The target is a bacterial transglutaminase family protein: MNELYLAHTEFIERDAPEVRAFAQNAVGDAATPREKAVKLFFAVRDGIYYDPYRIDPRREAFRATTVLRQGYGYCVTKAVLLAALLRSQGIACRIHLADVRNHLTTRRLKEMMKTDIFYNHGYNDVLLDGRWLKVTPTFNLSLCEKFKVKPLDWDGQSDAVLHPFDMEGRRHMEYINDRGSFDDLPFDFLIETFIARYSSSIEEFTRQTAQTGQFEAEAEDEAGKLSVNHTHDRHD

The starting design is a 70-residue minibinder: MKTLKDMVEKYADLFGEFADEFLKVVEKVEKTGKADEKDKNSLALLMLMAGQVDDPKDREFILKELRKYL

Here is the predicted structure of the unmutated complex.
Amino acid sequence: MNELYLAHTEFIERDAPEVRAFAQNAVGDAATPREKAVKLFFAVRDGIYYDPYRIDPRREAFRATTVLRQGYGYCVTKAVLLAALLRSQGIACRIHLADVRNHLTTRRLKEMMKTDIFYNHGYNDVLLDGRWLKVTPTFNLSLCEKFKVKPLDWDGQSDAVLHPFDMEGRRHMEYINDRGSFDDLPFDFLIETFIARYSSSIEEFTRQTAQTGQFEAEAEDEAGKLSVNHTHDRHD
Amino acid sequence: MKTLKDMVEKYADLFGEFADEFLKVVEKVEKTGKADEKDKNSLALLMLMAGQVDDPKDREFILKELRKYL
Repeated sequence: MNELYLAHTEFIERDAPEVRAFAQNAVGDAATPREKAVKLFFAVRDGIYYDPYRIDPRREAFRATTVLRQGYGYCVTKAVLLAALLRSQGIACRIHLADVRNHLTTRRLKEMMKTDIFYNHGYNDVLLDGRWLKVTPTFNLSLCEKFKVKPLDWDGQSDAVLHPFDMEGRRHMEYINDRGSFDDLPFDFLIETFIARYSSSIEEFTRQTAQTGQFEAEAEDEAGKLSVNHTHDRHD
Repeated sequence: MKTLKDMVEKYADLFGEFADEFLKVVEKVEKTGKADEKDKNSLALLMLMAGQVDDPKDREFILKELRKYL
């Protein structure tokens, strides 16, 4: 049963030397699976930048070793890397996909997608202390700082997923349709869905991939607008 | 004279497992002038993968030609 979620797979390359080396460095002298999982979560959350403008649909772009080498990804590829790192340390992990309405985004990305629905958002189920915990390694610290939101924290004891609202009533992420969990990335389904759901936006995604590097700057601009509007709530 | 077929052949290594599919569909649409729904799915994937083409002239040519069918 749990053996499937410990396996080396096409995308979850737990046995790759660079994956093993990165995991061992990140876990350091941690003694328990929970401590190791927490350290690996933060290593992926903050060590791999979130950039949804750089879409590479090739199978190799979704392999854990590719993500590790390039240092950026999006929700799905970051979840693949975390799964590979966790499995390399003997911690069962699987890929979870869900359709979500993602409010932690830029106006430009929403306009480009022509929807606020992120189909097949990727995150992880991690087996710790006999329980499957949901964790979301997507949004790196520097991005959260630019959005002026708190990054996800995790202690390995409860889920680390974005709630629909924060303490101030701002929307973060709404889970619309649970696509289930997988022992390896269902790559063909993922690509087929992307093409079908974002067909009118393919050219724009292609041009953004060629340009690179703009998402965090735009996130800062979005937060700047919110800060200015919040400050000007006092009427003159 | 450049064609989409020429571009798919030039970048076949980049397109990998999809190269044969892309060759088949671009030959069809260049000959017939028409793309059915399955053709459009393949051409959309080709367009998305064109983002990996480093030569900006080739990339722009591919995007311009594919726009005719999408």

The site on the target combines a loop, I55 to R58, and the adjacent R59 with a largely helical stretch from F187 to A210. That stretch offers hydrophobic side chains such as I191, F194, I195 and I202, followed by the polar E203, T206 and R207. All structures and binding effects described here come from computation, not from experiment. Each round mutates the best design so far, called the parent.

## Round 1: D36S/A44G/Q52Y

In the binder, loop residue D36 has no steady partner, while A44 and Q52 in helix 3 meet target I195 and D56, respectively. The triple mutant is a poorer predicted binder and cannot be placed reliably on the target. Glycine may weaken the helix, or tyrosine may crowd the target loop, but the effects cannot be separated.

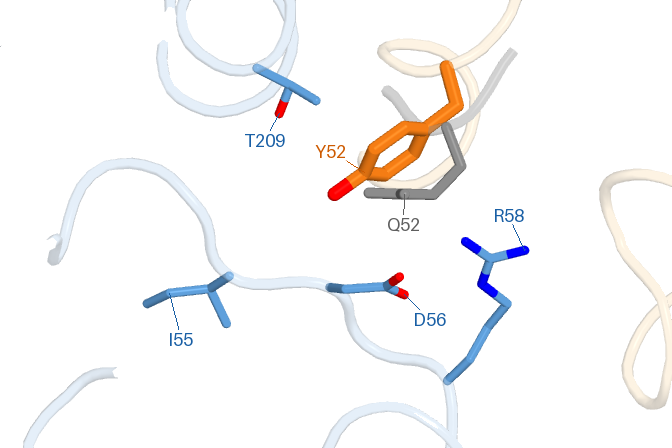
Q52Y near target I55, D56, R58 and T209, with the old side chain gray, the new one orange and target residues blue. Each close-up shows one of several predicted models, with close polar atoms joined by dashes; the text counts only contacts that most of the models share.

## Round 2: N41R/L48E/Q52N

Binder N41 grazes target I195, Q52 meets target D56, and L48 nestles among target I55, P57, F194 and I202. These mutations give a far poorer predicted binder with no dependable placement. Burying a carboxylate at position 48 is a plausible cause, though it is not tested alone.

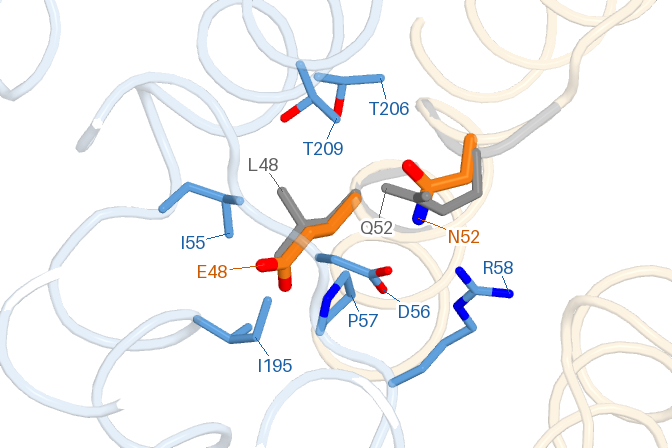
L48E and Q52N, overlaid on the parent's pose, near target I55 to R58.

## Round 3: M49F

Binder M49, in helix 3, lies against target P57 and R58. With phenylalanine here, the design is a better predicted binder and becomes the parent. The ring keeps both partners, and its flat, rigid face probably suits proline and arginine better than flexible methionine does. Elsewhere, binder L14 gains contact with target R58, and binder L45 trades target P57 for I191.

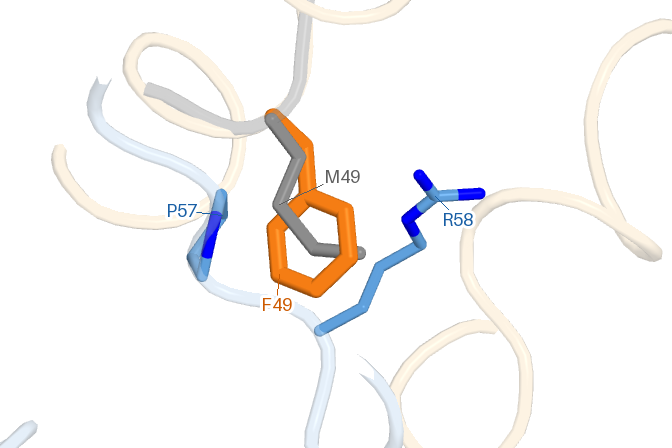
M49F beside target P57 and R58.

## Round 4: L63Y

In binder helix 4, L63 rests against target T206 and R207. Tyrosine makes this a much poorer predicted binder, and its position on the target is uncertain. The long aromatic side chain may not fit between the helices.

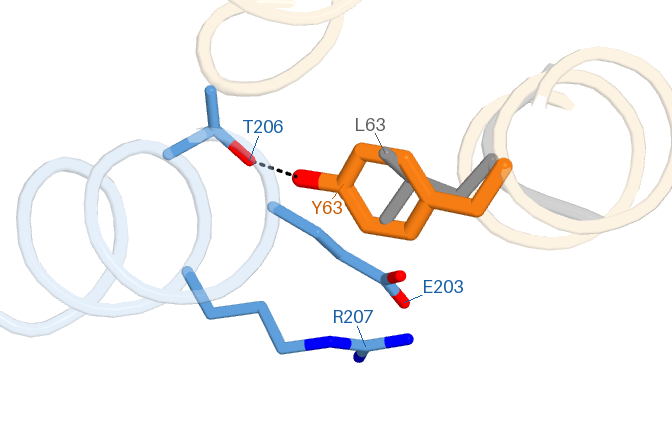
L63Y with target E203, T206 and R207.

## Round 5: L14I

L14, in binder helix 1, contacts target R58. The isoleucine variant is about as good a predicted binder as the parent, which is retained. I14 only brushes that arginine, while binder Q52 gains packing against it, so the changes may offset each other.

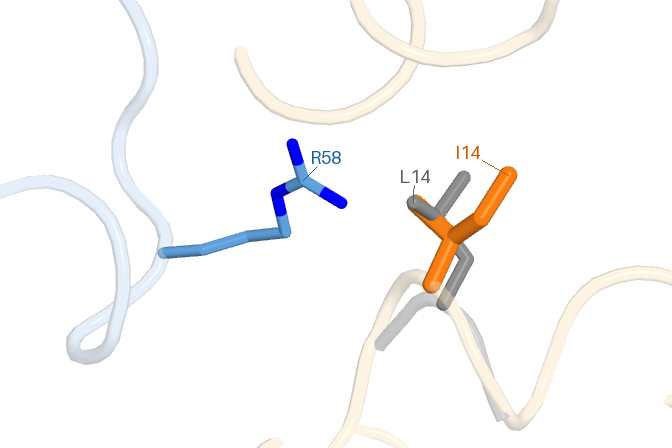
L14I next to target R58.

## Round 6: F18D/F49I/E60A

Binder F18 touches target F187, F49 covers target P57 and R58, and E60 forms a salt bridge with target R207. Replacing all three yields a far poorer predicted binder, with no trustworthy model of the complex. Losing two aromatic contacts and a charge pair could explain this, although the share of each is unknown.

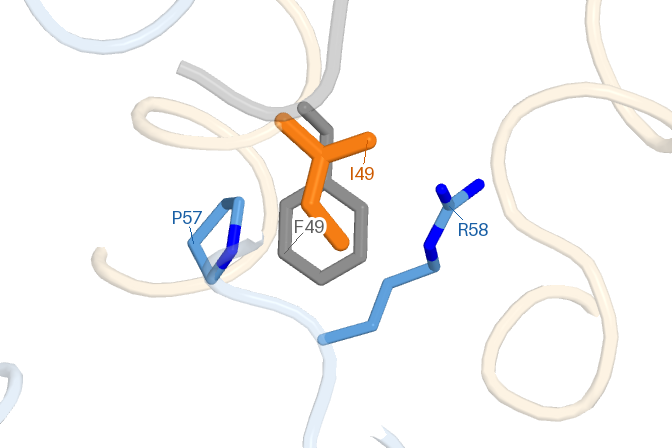
F49I beside target P57 and R58.

## Round 7: E17Q/A50E/Q52H

Binder E17 pairs with target R59, near the like-charged target D188, and A50 lightly touches target T206. Binder Q52 lies against target D56 and hydrogen bonds to target R58 and the I55 backbone. The variant is a much poorer predicted binder and finds no clear docking position. The mutations remove a salt bridge, may disrupt the hydrogen bonds and add charge near the target helix; any of these might contribute.

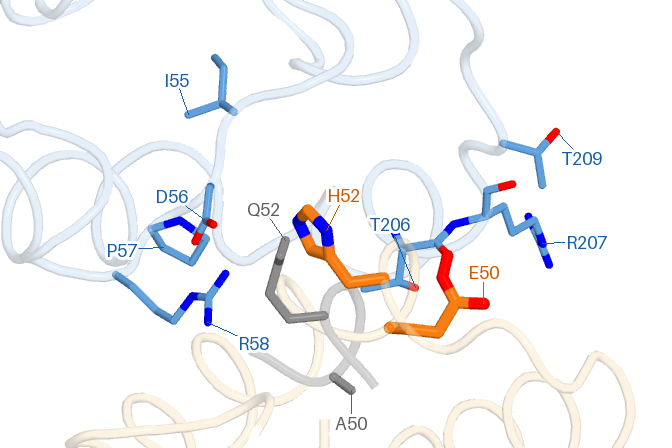
Q52H and A50E with target I55 to R58, T206, R207 and T209.

## Round 8: M47H

Binder M47 lies across target I202 and E203, and its backbone hydrogen bonds to target T206. A far poorer predicted binder results, with contacts too uncertain to read. Histidine, stiffer and more polar, probably cannot follow this surface as methionine does.

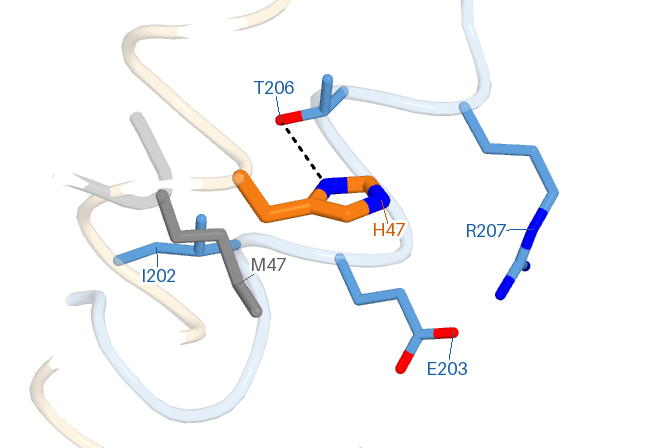
M47H with target I202, E203, T206 and R207.

## Round 9: G51K

G51, in binder helix 3, skims target T206, T209 and A210. The lysine variant is a much poorer predicted binder and lacks a reliable bound arrangement. The helices seem to approach too closely here to admit a long side chain.

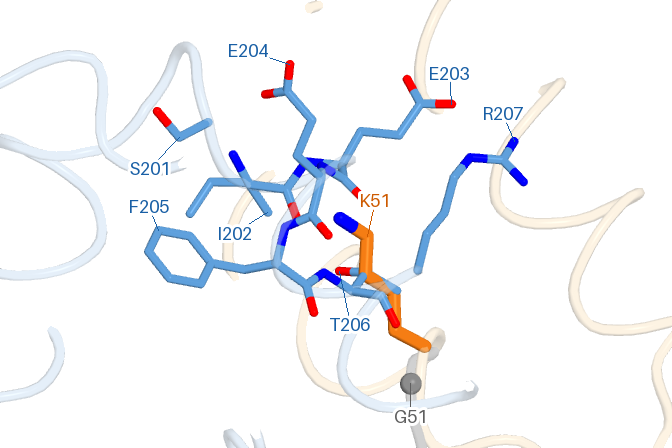
G51K, overlaid on the parent's pose, with target residues S201 to R207.

## Round 10: E17D/G51H/E60Q

Binder E17 and E60 form salt bridges with target R59 and R207, respectively, while G51 sits close to the target helix. This combination is a far poorer predicted binder, and its placement is unresolved. Crowding at position 51 would agree with round 9, but shortening one acid and neutralizing the other may also matter.

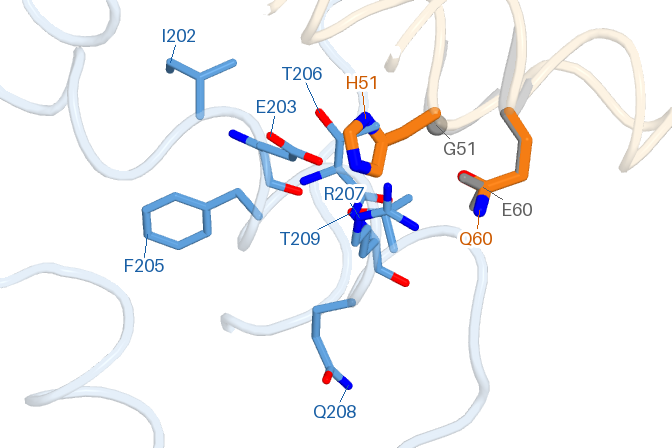
G51H and E60Q, overlaid on the parent's pose, near target F205 to T209.

## Round 11: A44R

Binder A44 contacts only target I195. Arginine produces a better predicted binder, and A44R joins M49F in the parent. R44 keeps that contact and also reaches target S199 and I202. No salt bridge appears, so the gain likely comes from the long side chain covering more surface.

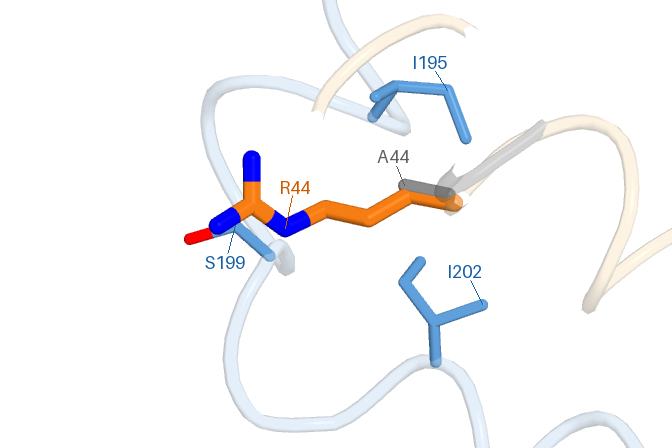
A44R with target I195, S199 and I202.

## Round 12: L48A/F49L/R59E

Binder L48 fills the hydrophobic patch around target F194, F49 lies on target P57 and R58, and the binder's own R59 touches target A210. Together the mutations make a much poorer predicted binder that cannot be docked with confidence. Smaller side chains at 48 and 49 probably leave gaps, though the charge reversal may contribute.

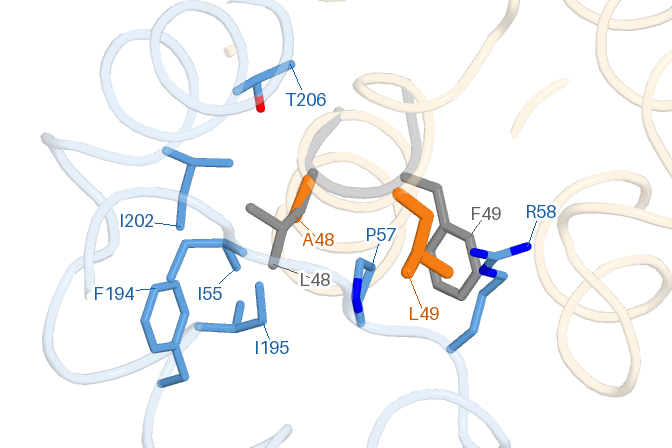
L48A and F49L, overlaid on the parent's pose, near target I55, P57, R58, F194 and I202.

## Round 13: L45F

In the parent, L45 sits against target I191 and I195. Phenylalanine gives a far poorer predicted binder. The ring touches target P57 and I191 but not I195; binder E17 also loses its salt bridge to target R59, and binder L48 loses target I55. The extra bulk appears to shift the binder away from its other partners.

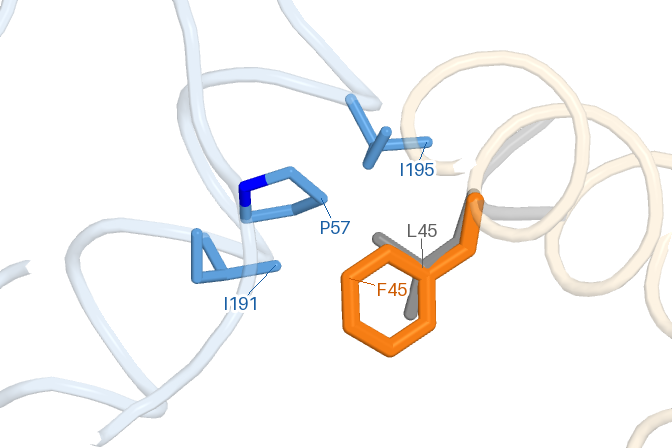
L45F among target P57, I191 and I195.

## Round 14: D6E/V25A/L63I

Binder D6 and V25, in helices 1 and 2, make no lasting target contact, and L63 now touches only target R207. The variant is a better predicted binder, so all three mutations are carried forward. I63 contacts target E203, T206 and R207, although binder L48 loses target I202. Isoleucine's branching may fit the target helix more snugly, but indirect effects of the other two mutations cannot be excluded.

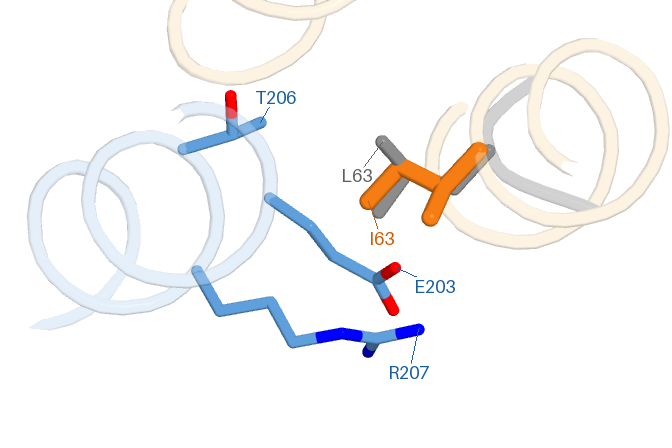
L63I with target E203, T206 and R207.

## Round 15: G51R

Binder G51 still makes glancing contact with target T206, T209 and A210. With arginine, the design is a far poorer predicted binder and has no credible placement. As with lysine and histidine, lack of room is the likely reason.

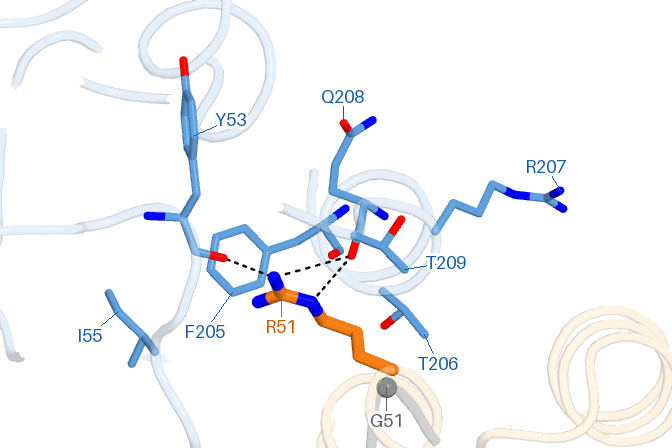
G51R near target Y53, I55 and F205 to T209.

## What the target wants

The best design, from round 14, carries D6E/V25A/A44R/M49F/L63I and is a far better predicted binder than the start, with a confidently modelled interface.

Its sequence is: MKTLKEMVEKYADLFGEFADEFLKAVEKVEKTGKADEKDKNSLRLLMLFAGQVDDPKDREFIIKELRKYL

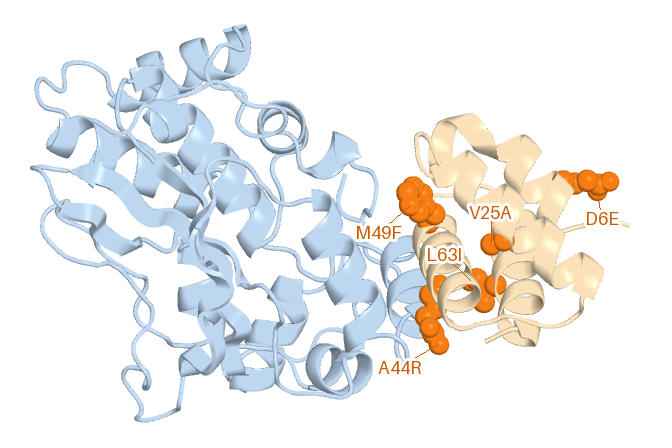
The final complex, with the target pale blue, the binder pale orange and side chains that differ from the start as orange spheres.

The predictions favor an interface centered on binder helix 3, with leucines at 45 and 48 on the hydrophobic patch, flexible methionine at 47, a long side chain such as arginine at 44, and an aromatic ring at 49 against target P57 and R58. In helix 4, they favor a branched aliphatic residue at 63.

Around this core, the best model keeps binder F18 against target F187, Q52 hydrogen bonded to the target loop, and salt bridges from binder E17, E60 and R67 to target R59, R207 and E203, respectively. None of these, nor L48, is tested alone.

The predictions argue against replacing G51 with a large side chain, putting aromatic bulk at 45 or 63, or using histidine at 47. Less directly, they also warn against shrinking or charging position 48.